Nanobody design against UPF0122 protein DWX20_04690

The target was the UPF0122 protein DWX20_04690 from Erysipelotrichaceae, possibly a single domain of it.

Target sequence: MQSKLYYNSLLDFYEKLLTQKQQEICNFYFRDDLSLQEISELVSTSRAAIHDTIKRCRIELDSYEEKLCMHASYTKRCKLYDKIRKVGSAKVVKLIDQCLDTEID

Starting nanobody, numbered sequentially along the chain: EVQLVESGGGLVQAGGSLGLSCSASGLTSGKYDAGWYRQAPGKQREFVARIDYDGSTAYADTVKGRFTISRDNAKNTVYLQMNSLKPEDTAVYYCSSYYKFRGPYWGQGTLVTVSS

Here is the predicted structure of the unmutated complex.
């Protein structure tokens, strides 16, 4: 089952491909974990319209991930980084941490 | 290891004010968004306020005009100033933070009790 945490992860990669309005609503819903009622009050838009926007955003985010695979590729890299950390020297571990920092910033 | 520690909770009379703080450690990049949530007994956790790294804020309607979120990035500390407190504001208040690709992180909570 796809979770709010999963879609929040997709937003980390793809949010700039959404409209600013979509980004605002999706950040409230997936990142901040607001209810549809809470979002509707903040953006002065009906709960039904917000639900439809979230539904559309999920579809678009899924389509981007299917085509670009940035989240899946990142997940694979992190597993390899973990393996390298277990066997690498302190110098190698520092370089792996630098790689991770470039992906976060 | 990321750690968030809330402080400033306590007992206050209705109409009073209280300031909460949340100190963060282990946040290596320094570019994080932060927020406050609260949970009253027998209720689900609800959103109170968010402050983005760039200083942009958002508030729940129930607290607008009464609560102010702010941050001091040099101290890795986020604040919640609560004015005109009501008994309905009684809850455990949780600090949260979010990095891209990591989080959310949560503090242990601090109890705020507003008596009539």
């Amino acid at each position: 089952m796809q979770s709010k945490l999963y879609y929040n992860s997709l937003l980390d990669f793809y949010e700039k491909l959404l409209t600013q309005k979509q980004q605002e609503i999706c950040n409230f819903y997936f990142r901040d974990d607001l209810s549809l009622q809470e979002i509707s009050e903040l953006v002065s838009t009906s709960r039904a319209a917000i639900h439809d926007t979230i539904k559309r955003c999920r579809i678009e985010l899924d389509s981007y991930e299917e085509k670009l695979c940035m989240h899946a590729s990142y997940t694979k890299r992190c597993k390899l980084y973990d393996k390298i950390r277990k066997v690498g020297s302190a110098k190698v571990v520092k370089l792996i941490d630098q790689c991770l920092d470039t992906e976060i910033d | 290891e990321v750690q968030l520690v809330e402080s400033g909770g306590g007992l206050v009379q209705a109409g009073g004010s209280l300031g909460l703080s949340c100190s963060a450690s282990g946040l290596t990049s320094g570019k994080y968004d932060a927020g406050w949530y609260r949970q009253a007994p027998g209720k689900q956790r609800e959103f109170v306020a968010r402050i983005d790294y760039d200083g942009s804020t958002a508030y729940a309607d129930t607290v607008k005009g009464r609560f102010t979120i702010s941050r001091d990035n040099a101290k890795n500390t986020v604040y919640l100033q609560m004015n005109s407190l009501k008994p309905e504001d009684t809850a455990v208040y949780y600090c949260s933070s979010y990095y891209k690709f990591r989080g959310p992180y949560w503090g242990q909570g601090t109890l705020v009790t507003v008596s009539s």

All structures and binding outcomes described here were computed, not measured.

Trial 1 made the substitution K100R in the nanobody's CDR3, which was predicted to diminish binding. Arginine keeps lysine's positive charge but spreads it over a broader, flat group. Neither version could be placed reliably on the target, so no contact explained the difference. The starting design remained the parent sequence, the best so far and the basis for the next trial.

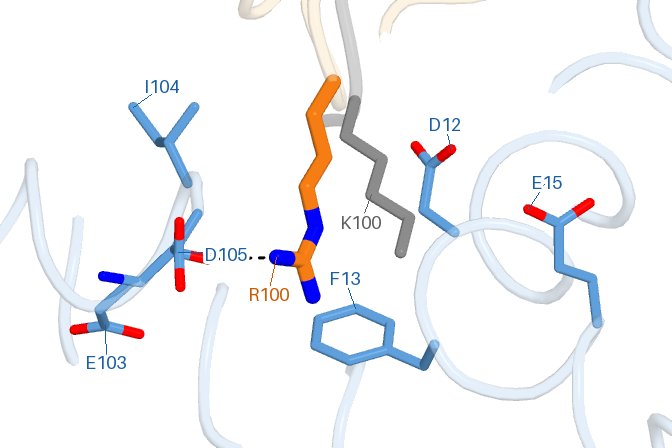
K100R near target residues D12, F13, E15 and I104, with the old side chain in gray, the new one in orange and the target in blue. Each close-up shows one of several predicted models, with close polar atoms joined by dashes; the discussion ignores those that don't recur across predictions.

In trial 2, Y98Q, also in CDR3, was predicted to bind more weakly than the parent sequence. It exchanged an aromatic ring for a flexible, polar amide. The binding position was again uncertain both before and after, leaving the cause open, and Y98 stayed.

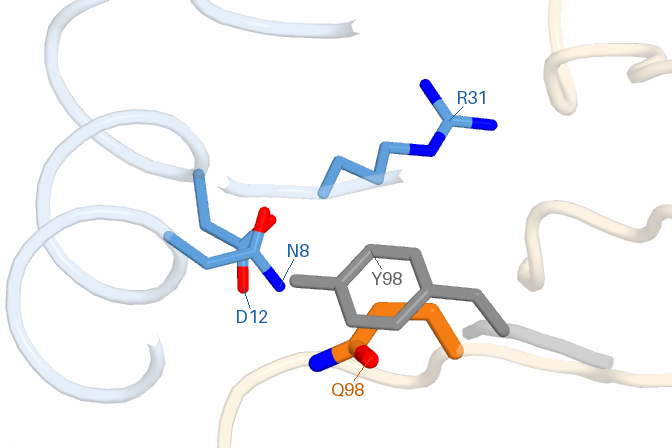
Y98Q with target residues N8, D12 and R31.

Trial 3 introduced D33R in CDR1 and was predicted to boost binding. For the first time the nanobody settled into a credible pose, with R33 lying against the target's R31. Two neighboring positive charges would hardly account for a gain. A possible explanation was that the old aspartate had been a poor match for the nearby acidic D32 of the target. D33R was carried into the parent sequence.

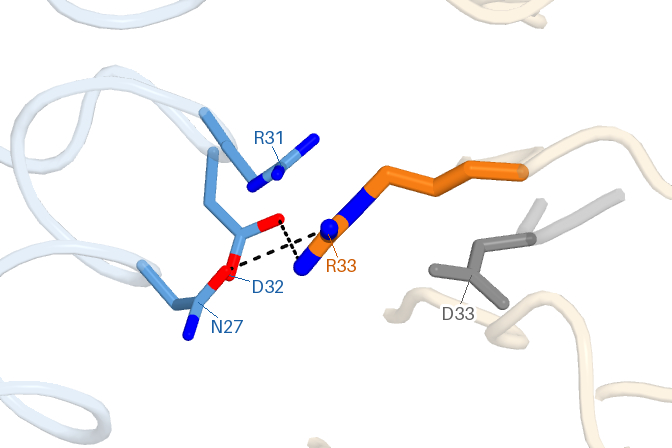
D33R beside target residues N27, R31 and D32.

Y98F, in trial 4, was predicted to diminish binding. In the new parent sequence, Y98 rested against the target's helical residues N8 and D12 and formed a hydrogen bond to D12. Phenylalanine keeps the ring but lacks the hydroxyl, and the variant had no dependable pose. The hydroxyl may have helped steady this particular parent sequence, which was retained.

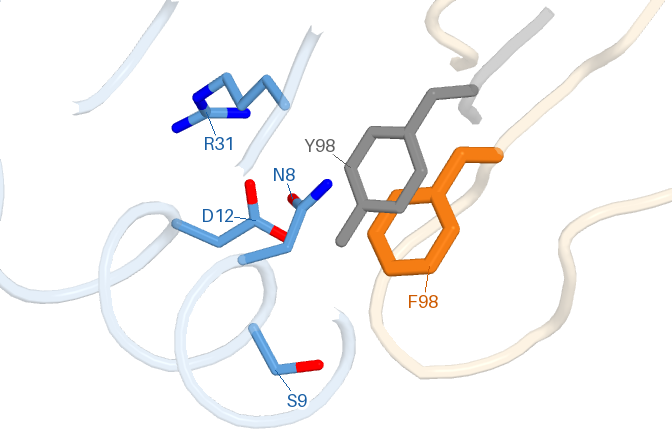
Y98F among target residues N8, S9, D12 and R31.

Trial 5 tested Y99S at the next CDR3 position, and the variant was predicted to bind more weakly. The tyrosine had leaned on I104, near the target's C-terminus, whereas with serine the complex was no longer well defined. A small polar side chain may have offered too little hydrophobic bulk at this point in the loop. The substitution was dropped.

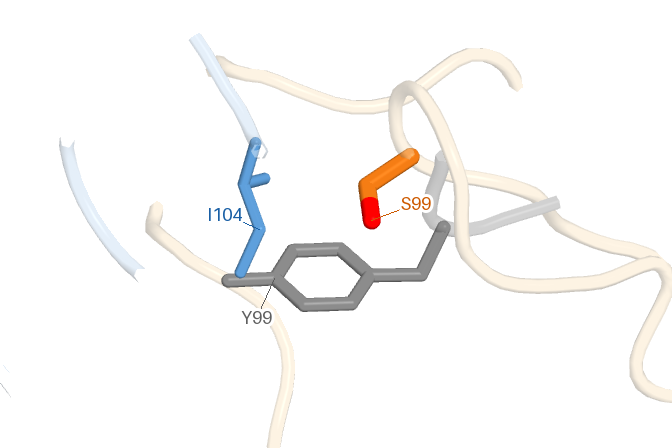
Y99S next to the target's I104.

In trial 6, Y98N was predicted to diminish binding sharply. Asparagine can form hydrogen bonds, but it is much shorter than tyrosine and has no ring to lay against the target's N8 and D12. The model gave no trustworthy placement, so it could not show what the amide did instead. Polarity alone did not appear to replace Y98, which was kept.

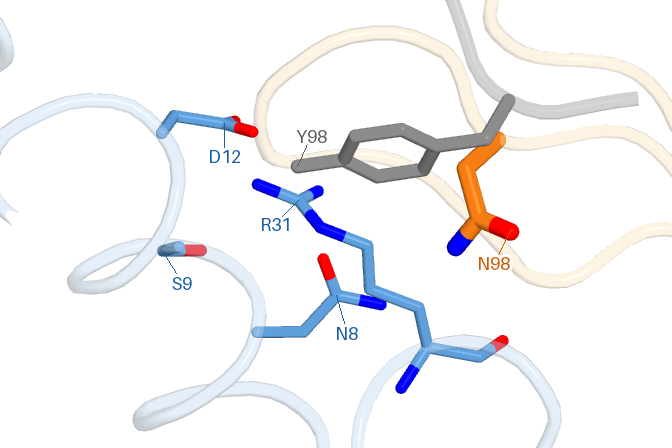
Y98N with target residues N8, S9, D12 and R31.

Weaker binding was also predicted for Y98H in trial 7. Histidine offers both a ring and a hydrogen-bonding group, although it is smaller and more polar than tyrosine. The arrangement that had held Y98 against the target's N8 and D12 was not recovered with any certainty, and the parent sequence stood.

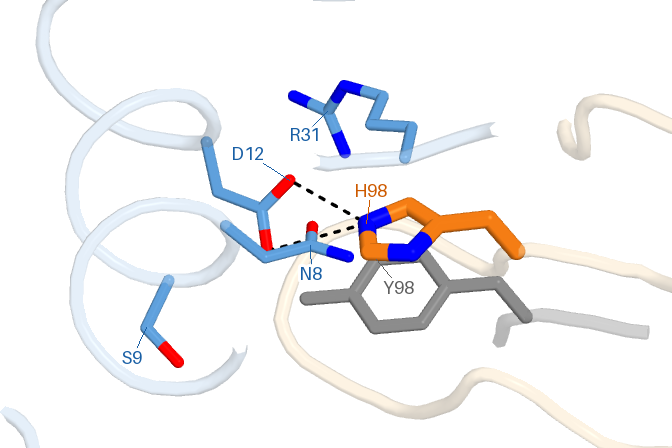
Y98H alongside target residues N8, S9, D12 and R31.

Trial 8 combined A58W+Y98H and was predicted to bind more weakly than the parent sequence. A58, in CDR2, had touched the target's F28, and tryptophan put a much larger aromatic group at that position. The pair left the pose unresolved. Since Y98H was already unfavorable alone, the result said little about the tryptophan beyond its failure to restore predicted binding. Neither substitution was kept.

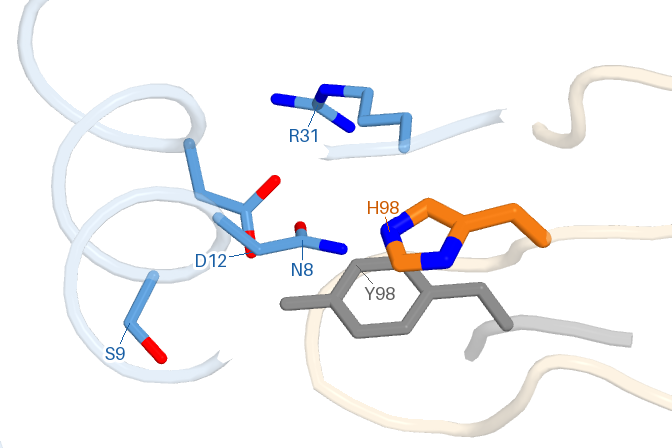
The Y98H substitution of trial 8, with target residues N8, S9, D12 and R31.

R33K, in trial 9, was predicted to diminish binding greatly. The arginine had lain along the target's R31, but with lysine the nanobody had no clear position. Both residues are positive, so charge alone could not explain the effect of position 33. Arginine's flat guanidinium group can stack against other side chains in a way that lysine's amine cannot, which may have distinguished the two. R33 stayed.

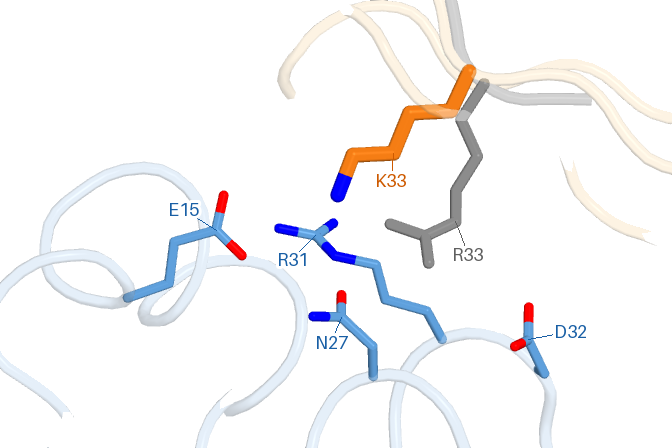
R33K near target residues E15, N27, R31 and D32.

Trial 10 paired F101W+R102Y in CDR3, and the variant was predicted to bind far more weakly. F101 had sat against the target's D12, F13 and Y74, with its backbone hydrogen-bonded to D12, while R102 only grazed the target's L100. No convincing pose remained afterward. Tryptophan may have crowded the site, or the loss of a positive charge may have mattered, but the two effects could not be separated. Both substitutions were discarded.

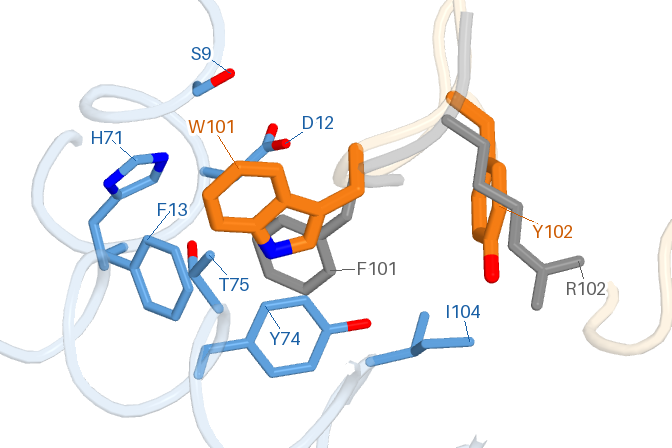
F101W+R102Y with target residues including D12, F13, Y74 and I104.

In trial 11, R33S+P104S was predicted to leave binding about the same. R33 had contacted the target's R31, and P104 in CDR3 had brushed its L5, but neither serine made a lasting contact. Elsewhere, the nanobody's R50 gained contact with F28, Y98 with R31 and F101 with I104. Its F47 left D32, D61 left L42, and E46 moved away from the like-charged E38. These shifts may have balanced out, and they suggested that arginine at 33 was not indispensable, at least alongside P104S. The parent sequence was unchanged.

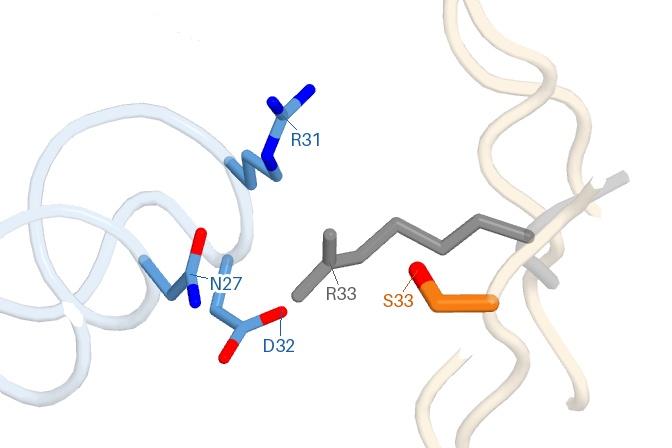
The R33S substitution of trial 11, with target residues N27, R31 and D32.

Trial 12 made R50L+F101K, which was predicted to boost binding. The pose shifted. In CDR2, R50 had formed a salt bridge with the target's D32, whereas L50 lay against F28, a natural hydrophobic partner. K101 kept the backbone hydrogen bond to D12 and the contacts with D12, F13 and Y74, and added a hydrogen bond to the backbone of E103. Lysine plausibly suited this site because its hydrocarbon stem can lie against aromatic rings while its amine reaches a polar partner.

The nanobody's R33 also moved from the target's R31 to the oppositely charged D32, and its F47 reached L42. Its E46 moved away from E38, although D61 came close to another like charge, E41. Neither substitution could be credited alone, and both entered the parent sequence.

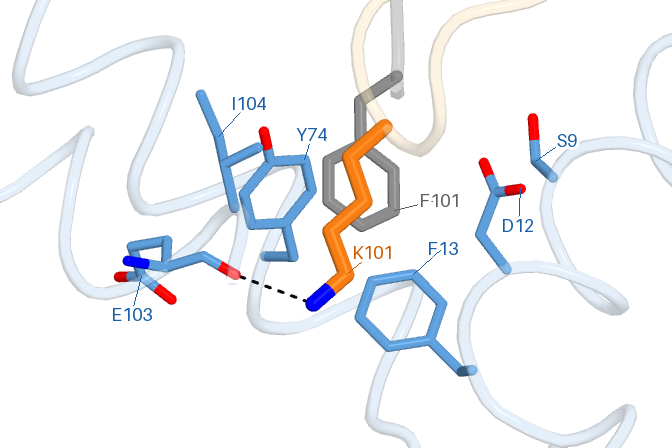
The F101K substitution of trial 12, with target residues including D12, F13, Y74 and E103.

Y98A, in trial 13, was predicted to make little difference to binding. Y98 had by then formed hydrogen bonds to the target's N8 and D12 and lain against both, as well as R31. Alanine only skimmed R31, and the contacts of R33 with D32 and of K100 with D12 also disappeared. The contacts did not explain why so much could be lost at so little cost. Perhaps this parent sequence depended less on the tyrosine than the earlier ones had. Y98 was retained.

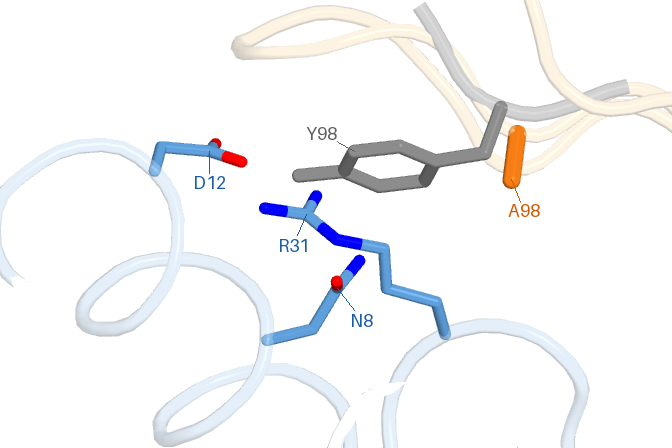
Y98A with target residues N8, D12 and R31.

Trial 14 tried K101V, and this variant was predicted to bind more weakly. Valine preserved the backbone hydrogen bond to the target's D12 and touched Y74 and I104, but it lost lysine's packing against D12 and F13 and the hydrogen bond to E103. Elsewhere, the nanobody's F47 gained contact with E38 and R33 lost contact with D32. A short, branched side chain without an amine probably could not span the site as lysine did, and K101 stayed.

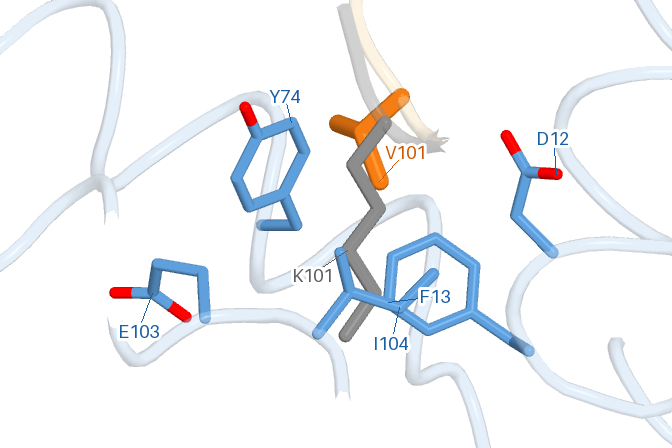
K101V among target residues D12, F13, Y74, E103 and I104.

For Y98D, in trial 15, a large drop in binding was predicted. Tyrosine's contacts with the target's N8, D12 and R31 gave way to a complex too uncertain to interpret. Because alanine had been tolerated in the same parent sequence, loss of the ring was an unlikely explanation by itself. More probably, the new carboxylate was repelled by the target's D12. The substitution was rejected.

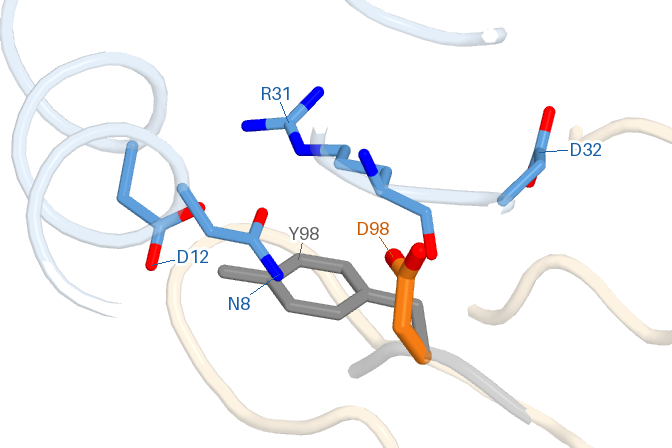
Y98D laid onto the parent sequence's pose, with target residues N8, D12, R31 and D32.

In trial 16, Y99I was predicted to boost binding greatly. Y99 had made only a glancing contact with the target's I104, and isoleucine made no consistent contact at all. The neighboring Y98 now hydrogen-bonded to the backbone of the target's N8 in place of its earlier bond to that residue, and K100 lost its packing against D12. These small changes did not explain so large a gain. A hydrophobic, beta-branched residue may have supported a favorable CDR3 shape, which would also fit the earlier loss with serine. Y99I joined the parent sequence.

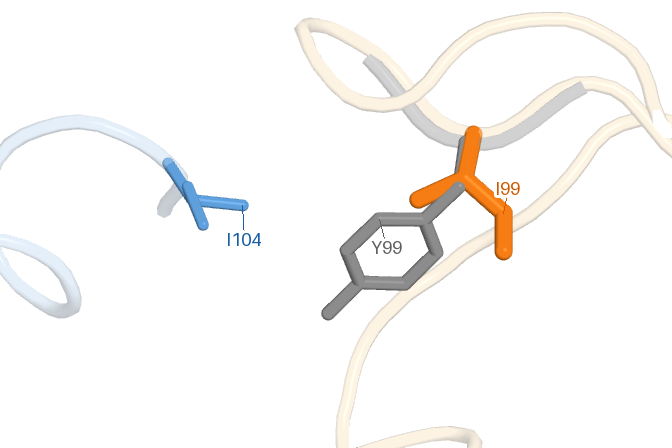
Y99I near the target's I104.

Trial 17 tested A58F, with essentially no change in predicted binding. Alanine had been just within reach of the target's L42, while phenylalanine rested on F28. The nanobody's L50 gained contact with D32 as R33 lost it. The added aromatic contact may have been offset by that rearrangement, and A58 was kept.

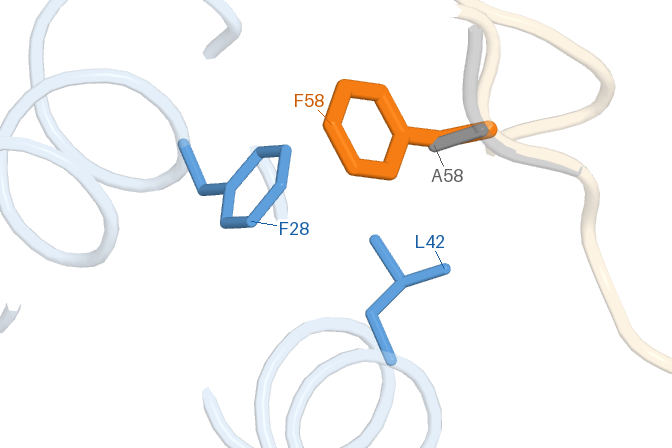
A58F with target residues F28 and L42.

The best design overall was the one from trial 16, carrying D33R+R50L+Y99I+F101K. It was predicted to bind far more tightly than the starting nanobody, although confidence in its modelled interface was only moderate.

Final sequence: EVQLVESGGGLVQAGGSLGLSCSASGLTSGKYRAGWYRQAPGKQREFVALIDYDGSTAYADTVKGRFTISRDNAKNTVYLQMNSLKPEDTAVYYCSSYIKKRGPYWGQGTLVTVSS

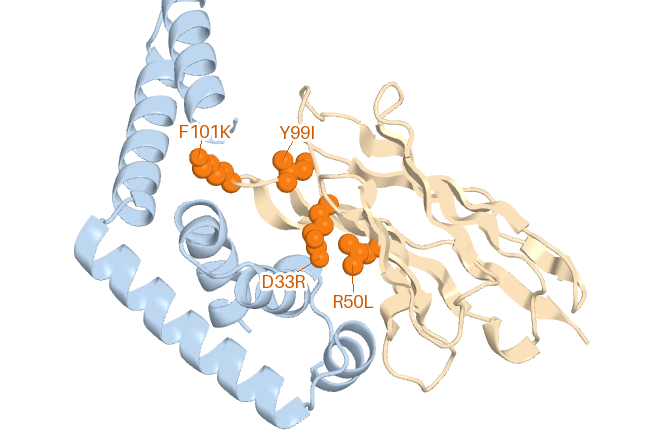
The whole final complex, with the target in pale blue, the nanobody in pale orange and the side chains that differ from the start as orange spheres.

Against this target, the predictions favored a CDR3 anchored around the target's D12. At nanobody position 101, they favored a long side chain with a polar tip. In the final model, K101 lay against D12, F13, E103 and I104, hydrogen-bonding through its own backbone to D12 and also to the backbone of E103. K100 formed a salt bridge with the target's E15, despite lying against the like-charged R31. Y98 bridged the target's N8, D12 and R31, and no replacement improved on it, although alanine was tolerated in a later parent sequence. Position 99 did best with isoleucine, apparently for reasons other than direct contact.

Around the target's F28 and its D32 to L34 segment, the predictions favored a mix of charge pairing and hydrophobic contact. The nanobody's R33 formed a salt bridge with D32 and touched N27, while L50, tested only together with K101, covered F28. Framework residues that were never varied also contributed to the modelled interface: Y37 hydrogen-bonded to the backbone of D32, R45 paired with the target's D33, and F47 lay against L34, E38 and L42.

The predictions argued most strongly against aspartate or asparagine at nanobody position 98, lysine at 33 and the pair F101W+R102Y. They also disfavored glutamine, histidine or phenylalanine at 98, serine at 99, valine at 101 and, in the poorly defined starting design, arginine at 100. Extra aromatic bulk at 58 brought no predicted benefit.